# Antibody Fv variants against a Flammeovirga DjlA domain protein

The target is the co-chaperone DjlA N-terminal domain-containing protein from Flammeovirga.

Target sequence: MIQDKRDFLQRMIRNLEKVMLKFTGLDLELHFEEMALTIDKYLVEVLKVNESDSEEEITLKMMDLSSKTDFKELELLTDVLIYKGKFTQDKKYLSAAYKILSEIEQKDLMTFSFVRQQKLTELQSLIQKQ

Starting Fv, with heavy (H:) and light (L:) chains each numbered sequentially: VH: QVQLQQSGPRLVRPSQTLSLTCAISGDSVSSDVVAWSWIRQSPSRGLEWLGRTYFFMAWRNEYAVSVKSRITVNPDTSRNQFTLQLNSVTPEDTALYYCARRRFTYEDPHTYYWGQGTLVTVSS VL: QSALTQPASVSGSPGQSITISCTGTSSLIEGSNNITWYQQHPDKAPKVLLYYVSKRGSGVSSRFSGSKSGNTASLTISGLQAEDQADYHCSSYTEERGTVFGGGTKLTVL

Predicted structure:
Amino acid sequence: MIQDKRDFLQRMIRNLEKVMLKFTGLDLELHFEEMALTIDKYLVEVLKVNESDSEEEITLKMMDLSSKTDFKELELLTDVLIYKGKFTQDKKYLSAAYKILSEIEQKDLMTFSFVRQQKLTELQSLIQKQ
Amino acid sequence: QVQLQQSGPRLVRPSQTLSLTCAISGDSVSSDVVAWSWIRQSPSRGLEWLGRTYFFMAWRNEYAVSVKSRITVNPDTSRNQFTLQLNSVTPEDTALYYCARRRFTYEDPHTYYWGQGTLVTVSS
Amino acid sequence: QSALTQPASVSGSPGQSITISCTGTSSLIEGSNNITWYQQHPDKAPKVLLYYVSKRGSGVSSRFSGSKSGNTASLTISGLQAEDQADYHCSSYTEERGTVFGGGTKLTVL
């Protein structure tokens, strides 16, 4: 039971890397709906996040995943929240992603990441946008 | 409120490069899933889409086949604007040029924003 | 010559319904959901009326509706009003061509 859930999570994380790479090659005008539905699939099936969830509920669900993933894997999963927030303009997803990435930044003492710092800066700007 | 303000020359000589700028207020040119486009209109050719730039995981550029060999559309994140460069112009490039903004979304009514238009004449 | 064909003009009386057609290839119409209709009053930029075939833009009256059948997309204006007198454009999108506009239709309200 616990082992099955970790095997499923690891398979989905590996597939998410491939999905994100595929997105870089797709024509957004033709494929936006497909991309958005794919992000929604990960949100529901992997992150277990519902559209009715509050920012706090989303953050707690991501914290549960942090016990089952390493920092790199968790950062990849926060990209699902980032794209959901960007596609919907709903700040709750962006705020939850910001909190999780901030925790990773504070705790990942062995790795410096320019990419993560850029995400944090961008997220802060988007959350504060009117 | 998103606003687009165009600038650039009104007269360009044949064989030269037409350069137009579209300054953005109320949004960022680097906003994800927002397309920044150039469209022109003339009595003989009607509305004609020229090209666009947008960011989704990477910067992307798409150009109309009719101008693909001569056109560049570039974002300028430092000045929050985007530009049109059209090389080797001829009198056939005389038109009213618009910049336009369109966000990709499935959850909102789309709001399309247009610049004020710039009438460019290509003549000796 | 535009790859999307619209009638050059249509006319109608106040209160009536009119339909403007936009006909193209299967890749431009039948196989595409990226069909947009624009209204353009004199000396103004076009304004989006409908997108994704039939969805109304922000602030657009429900008198405007859209559909497609085969290789023809249609804009229908019901309850015609004097302010509807304008040029109307359709567009579609393909990866090969980008955005393609129709030739435009002048609507006269009698």

Every structure and binding outcome described here comes from computation rather than experiment.

## H:Arg103Gly + L:Tyr93Ile

Variant H:Arg103Gly + L:Tyr93Ile is predicted to behave as a severely compromised binder relative to the starting design. In that design, H:Arg103 in CDR-H3 lies against target Gln89 and hydrogen bonds to it. L:Tyr93 in CDR-L3 hydrogen bonds to target Asp27 and rests across Asp27, Glu29 and Leu30.

The variant cannot be placed reliably on the target, so its contacts are unknown. Glycine removes a side chain and may loosen the loop, while isoleucine has no hydroxyl to offer Asp27. Either could explain the loss. The starting design remains the incumbent.

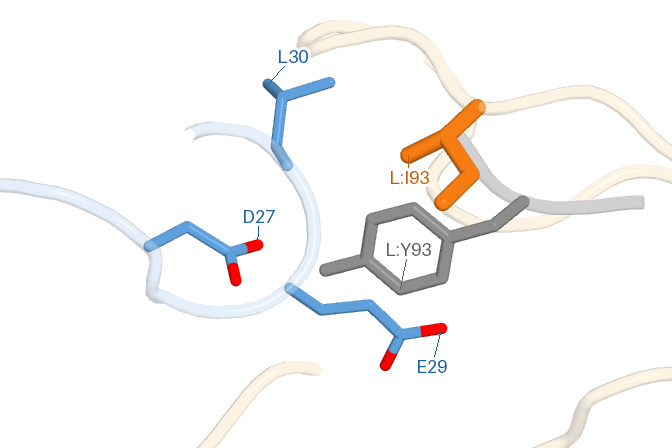
L:Tyr93Ile is shown with the old side chain in gray, the new one in orange, and target Asp27, Glu29 and Leu30 in blue. Dashes in these pictures mark polar contacts in a single prediction; only those that persist from model to model count as bonds in the text.

## H:Thr105Ser

According to the prediction, H:Thr105Ser makes the binder better at holding the target. The threonine, in CDR-H3, hydrogen bonds to the backbone of target Phe87, whereas serine only grazes target Phe32.

The gains appear in other residues. H:Arg103 trades its hydrogen bond to target Gln89 for one to the Phe87 backbone, and H:Val33 comes into contact with Phe32. Removing threonine's methyl group may let the loop settle more comfortably. This variant becomes the incumbent.

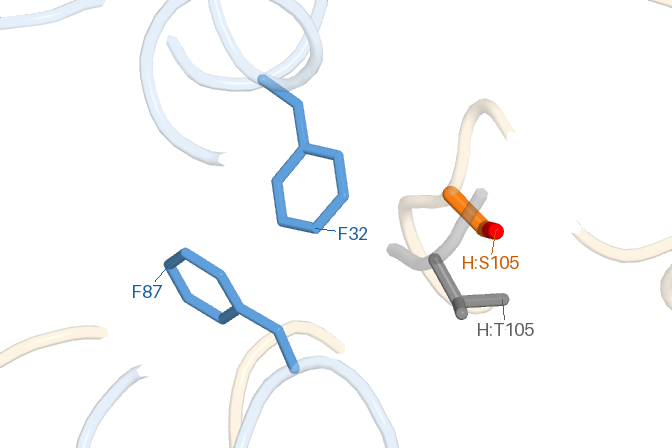
H:Thr105Ser is shown with target Phe32 and Phe87.

## H:Asp32Gln

H:Asp32Gln is expected to lower affinity for the target. The CDR-H1 aspartate forms a salt bridge with target Lys86, although it also sits near the negative charge of Glu122. Glutamine still touches Lys86, reaches target Leu126 and makes a backbone hydrogen bond to Gln89, but the salt bridge is gone.

In CDR-H2, H:Phe56 loses target Phe23, and H:Met57 loses Phe23 and Thr24. The charge pair and this packing apparently outweigh any relief from Glu122. The incumbent keeps its aspartate.

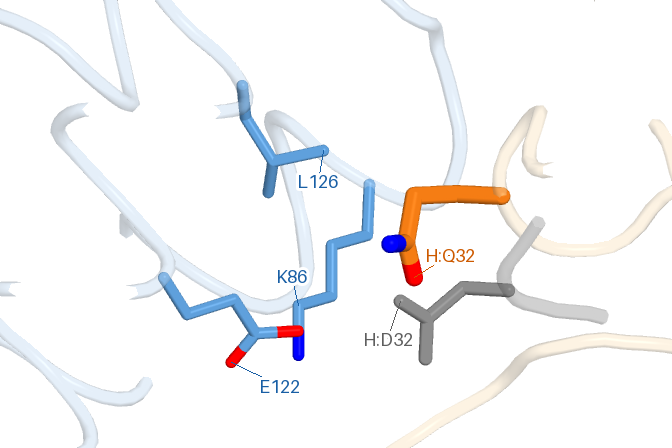
H:Asp32Gln is shown with target Lys86, Glu122 and Leu126.

## L:Asn34Asp + L:Glu95Arg

In the model, L:Asn34Asp + L:Glu95Arg seems to hurt binding badly. L:Asn34 in CDR-L1 hydrogen bonds to the backbone and side chain of target Glu29, while L:Glu95 in CDR-L3 lies against the like-charged target Asp27.

No dependable complex emerges for the variant. Arginine looks like a reasonable partner for Asp27, but the new aspartate would put a negative charge beside Glu29 and remove a hydrogen bond donor. That is a plausible cause, though neither mutation is tested alone. The incumbent stands.

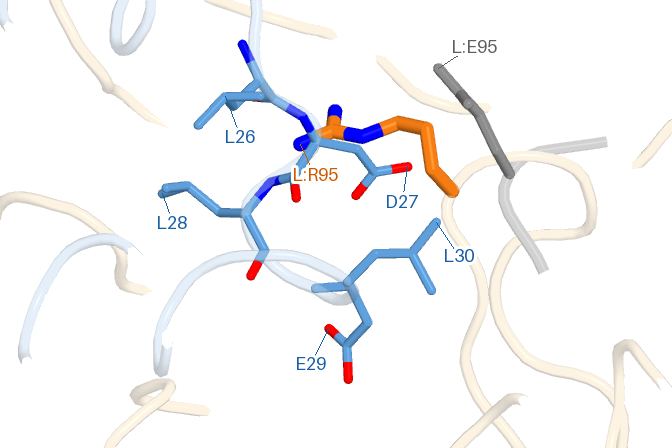
L:Glu95Arg is shown with the variant laid onto the earlier design's pose, beside target Leu26, Asp27, Leu28, Glu29 and Leu30.

## H:Ser31Tyr + H:Ser105Glu

Variant H:Ser31Tyr + H:Ser105Glu is modelled as a weaker binder than the incumbent. H:Ser31 in CDR-H1 hardly reaches target Lys129, and the larger tyrosine lies against target Gln89 and hydrogen bonds to it. At H:105, glutamate brushes target Phe32 just as serine does.

These contacts do not explain the decline. An unpaired charge in CDR-H3 might be costly, but the tyrosine cannot be ruled out. Neither mutation is kept.

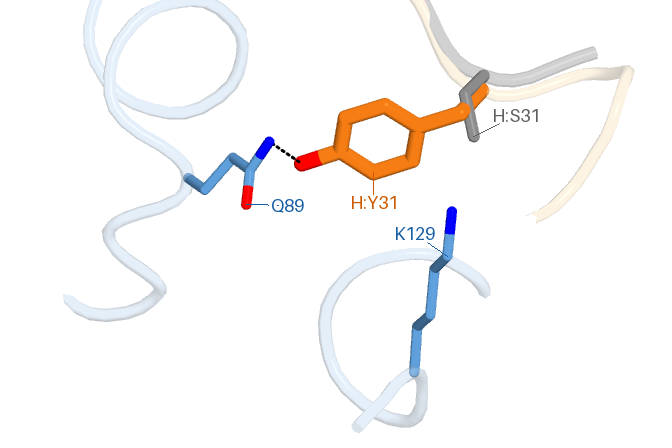
H:Ser31Tyr is shown with target Gln89 and Lys129.

## H:Tyr106Arg

The prediction has H:Tyr106Arg improving the binder's hold on the target. The CDR-H3 tyrosine sits on a target helix at Phe32, Glu33 and Ala36. Arginine runs along Glu33, Ala36 and Leu37 and ends in a salt bridge with target Asp40.

A long aliphatic stem with a positive tip probably suits this acidic stretch, enough to offset a lost hydrogen bond between L:Asn34 and target Glu29. The variant becomes the incumbent, with H:Ser105 retained.

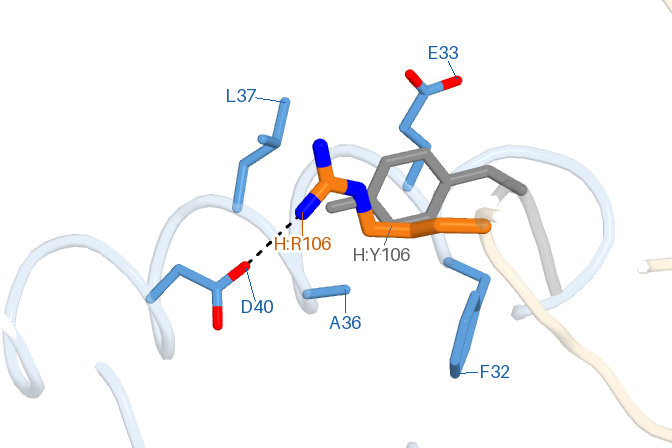
H:Tyr106Arg is shown with target Phe32, Glu33, Ala36, Leu37 and Asp40.

## H:Phe56Ile

H:Phe56Ile is expected to lower affinity sharply. The CDR-H2 phenylalanine spans a hydrophobic patch formed by target Phe23, Leu28, Met35, Tyr83 and Phe87. Of these, isoleucine keeps only Tyr83 and Phe87, adding a backbone hydrogen bond to Lys86. H:Met57 also loses target Phe23 and Thr24, and H:Arg60 loses its bond to the Thr24 backbone.

New contacts from H:Arg52, H:Phe55 and H:Met57 to target Asp27, Glu122 and Ile82, respectively, do not compensate. The patch seems to need the reach and flat face of a ring as well as hydrophobicity. The incumbent is unchanged.

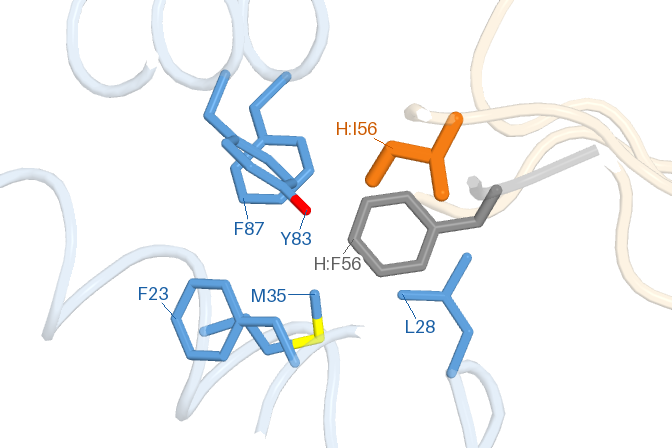
H:Phe56Ile is shown with target Phe23, Leu28, Met35, Tyr83 and Phe87.

## H:Met57Asp + H:Arg106Trp

As computed, H:Met57Asp + H:Arg106Trp seems to do serious harm to binding. H:Met57 covers target Phe23, Thr24 and Tyr83, whereas aspartate only skims Tyr83 and Lys86. Tryptophan at H:106 retains target Glu33 and Ala36 but gives up Leu37 and the Asp40 salt bridge.

H:Val33 also loses target Phe32, and H:Phe56 and H:Arg60 lose their contacts with target Phe23, although H:Arg60 picks up Gly25. A short, charged side chain is probably a poor match for the largely nonpolar surface under H:57, but the damage cannot be divided between the mutations. Both are dropped.

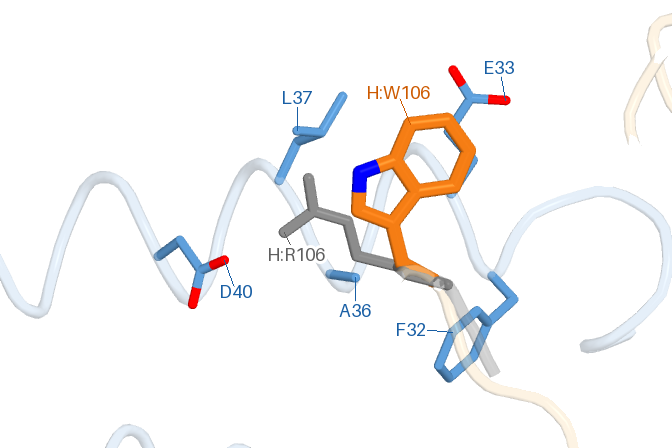
H:Arg106Trp is shown with target Phe32, Glu33, Ala36, Leu37 and Asp40.

## H:Arg106Thr + H:Asp108Lys

Variant H:Arg106Thr + H:Asp108Lys is predicted to behave as an improved binder. Threonine gives up arginine's salt bridge with target Asp40. It instead rests on target Phe32 and hydrogen bonds to the Phe87 backbone through its own backbone and its hydroxyl. Further along CDR-H3, H:Asp108 has no consistent target partner, while lysine lies against Gln89.

Elsewhere, H:Asp32 gains a hydrogen bond to target Tyr83, and H:Tyr54 bonds to the target backbone at Leu26 and Leu28. H:Val33 loses Leu28, and H:Arg60 releases the backbone at Phe23 and Thr24. The loop appears to reseat in a way that is worth more than the salt bridge, although neither mutation can be credited alone. Both enter the incumbent.

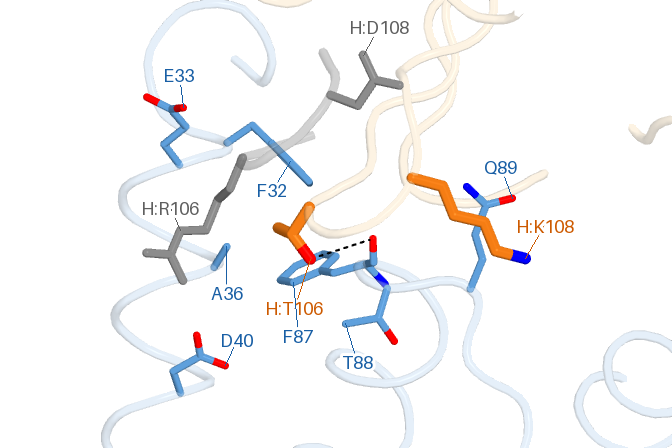
H:Arg106Thr + H:Asp108Lys is shown with target Phe32, Glu33, Ala36, Asp40, Phe87, Thr88 and Gln89.

## H:Asp32Tyr

According to the prediction, H:Asp32Tyr makes the binder far worse at holding the target. The incumbent's aspartate now combines its salt bridge to target Lys86 with a hydrogen bond to Tyr83.

The variant's position on the target is too uncertain to interpret. Tyrosine's bulk may contribute, but its shared feature with the earlier glutamine is a larger, uncharged side chain, which suggests that a compact acid suits this site. H:Asp32 stays.

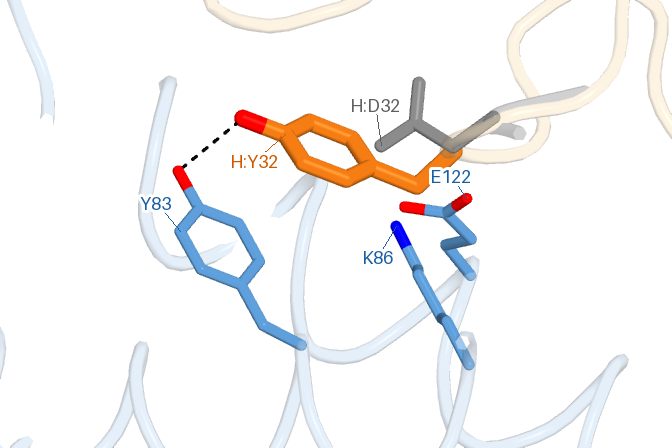
H:Asp32Tyr is shown with target Tyr83, Lys86 and Glu122.

## H:Thr106Pro

H:Thr106Pro is expected to cause a large drop in affinity. Threonine touches target Phe32 and ties CDR-H3 to the Phe87 backbone, and the proline variant yields no trustworthy arrangement for comparison.

Proline has neither a backbone NH nor a hydroxyl, and its ring restricts the loop's shape. It would probably disrupt the hydrogen bonding to Phe87. The incumbent keeps threonine.

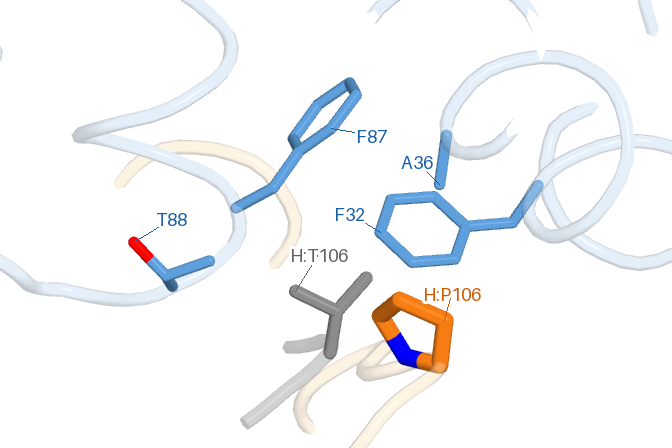
H:Thr106Pro is shown with target Phe32, Ala36, Phe87 and Thr88.

## H:Arg102Ile + L:Tyr93Arg

In the model, H:Arg102Ile + L:Tyr93Arg seems roughly binding-neutral. H:Arg102 in CDR-H3 forms a salt bridge with target Glu29, which isoleucine scarcely touches. At L:93, arginine replaces tyrosine's hydrogen bond to target Asp27 with salt bridges to Asp27 and Glu29, and still lies against Glu29 and Leu30.

The surrounding changes are mixed: for example, H:Arg52 gains a salt bridge to target Asp27 while H:Phe56 loses target Phe23. The light chain may be supplying the positive charge that the heavy chain gives up. With no clear gain, the incumbent stands.

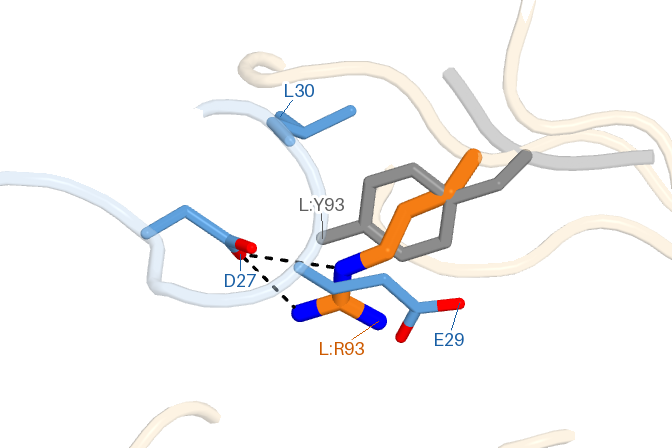
L:Tyr93Arg is shown with target Asp27, Glu29 and Leu30.

## H:Phe104Trp

Variant H:Phe104Trp is computed to be a poorer binder. Both rings contact target Leu28, Glu29 and Phe32 from CDR-H3, so the direct contacts do not account for the difference.

Nearby, H:His110 loses its contact with Phe32, which hints that the larger indole crowds its neighbors without reaching any new partner. Phenylalanine is retained.

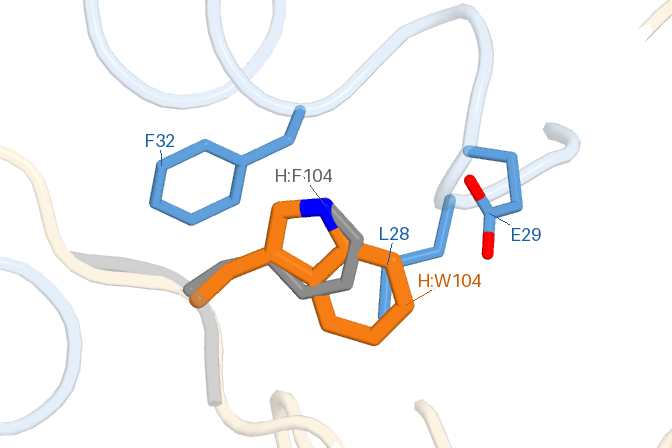
H:Phe104Trp is shown with target Leu28, Glu29 and Phe32.

## H:Ala35Ile + H:Ala58Arg

By the prediction, H:Ala35Ile + H:Ala58Arg gives the binder a better hold on the target. H:Ala35 in CDR-H1 makes only glancing contact with target Glu29, as does H:Ala58 in CDR-H2 with Thr24. Isoleucine reaches the hydrophobic target Leu28, and arginine hydrogen bonds to the Thr24 backbone.

H:Arg60 regains its bonds to the target backbone at Phe23 and Thr24, and H:Arg52 adds a salt bridge to Asp27 while losing packing against Glu29. The hydrogen bonds from H:Asp32 to target Tyr83 and from H:Tyr54 to Leu26 disappear. Both larger side chains plausibly fill unused space, though their separate contributions are unknown. The pair is carried forward.

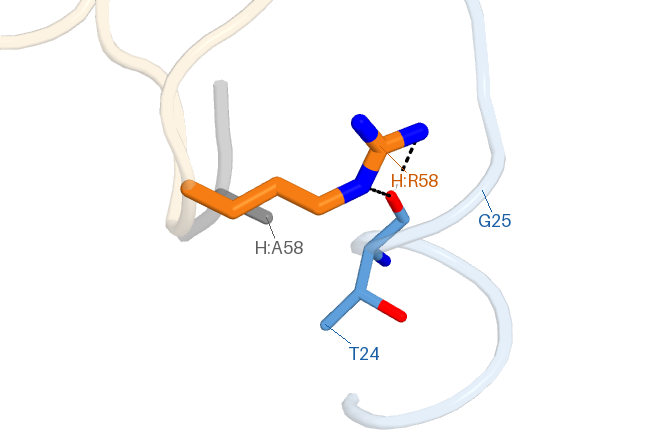
H:Ala58Arg is shown with target Thr24 and Gly25.

## H:Ala35Ile + H:Ala58Arg + H:Thr105Ser + H:Tyr106Thr + H:Asp108Lys

The best design overall carries these mutations relative to the start, with the light chain unchanged. It is predicted to bind far better than the starting Fv, and its interface is modelled with confidence.

Final Fv: VH: QVQLQQSGPRLVRPSQTLSLTCAISGDSVSSDVVIWSWIRQSPSRGLEWLGRTYFFMRWRNEYAVSVKSRITVNPDTSRNQFTLQLNSVTPEDTALYYCARRRFSTEKPHTYYWGQGTLVTVSS VL: QSALTQPASVSGSPGQSITISCTGTSSLIEGSNNITWYQQHPDKAPKVLLYYVSKRGSGVSSRFSGSKSGNTASLTISGLQAEDQADYHCSSYTEERGTVFGGGTKLTVL

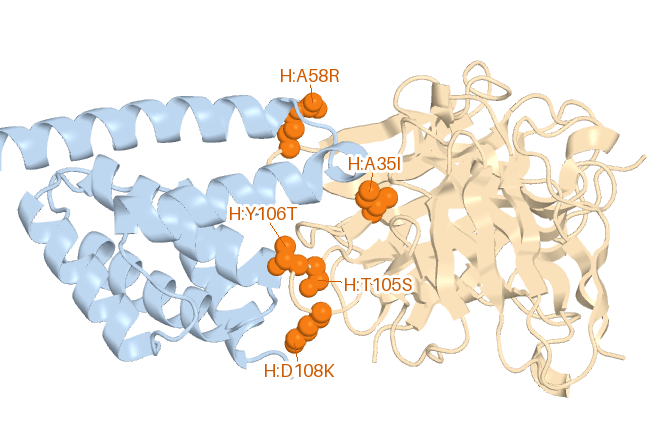
The whole final complex is shown with the target in pale blue, the binder in pale orange and the side chains that differ from the start as orange spheres.

## What this target wants from a binder

The predictions favor well-fitted nonpolar side chains over target Phe23, Leu28, Phe32, Met35, Tyr83 and Phe87. Phenylalanine is preferred to isoleucine at H:56 and to tryptophan at H:104, with H:Val33, H:Ile35 and H:Met57 completing the cover.

Around that patch, they favor complementary charge: aspartate at H:32 for target Lys86, and arginines facing target Asp27 and Glu29. H:Arg52 and H:Arg102 supply the latter, although L:Arg93 paired with H:Ile102 does about as well. Exposed target backbone also offers a grip, to H:Arg58 and H:Arg60 around Thr24 and to the small hydroxyl residues H:Ser105 and H:Thr106 at Phe87, with H:Lys108 alongside at Gln89. The gains from H:Ile35 with H:Arg58, and from H:Thr106 with H:Lys108, are seen only as pairs.

The predictions argue against larger neutral residues at H:32, proline at H:106, and resizing either phenylalanine. More tentatively, because the evidence comes from paired mutations, they disfavor acids at H:57, H:105 and L:34, and removing the polar side chains of H:103 and L:93 together.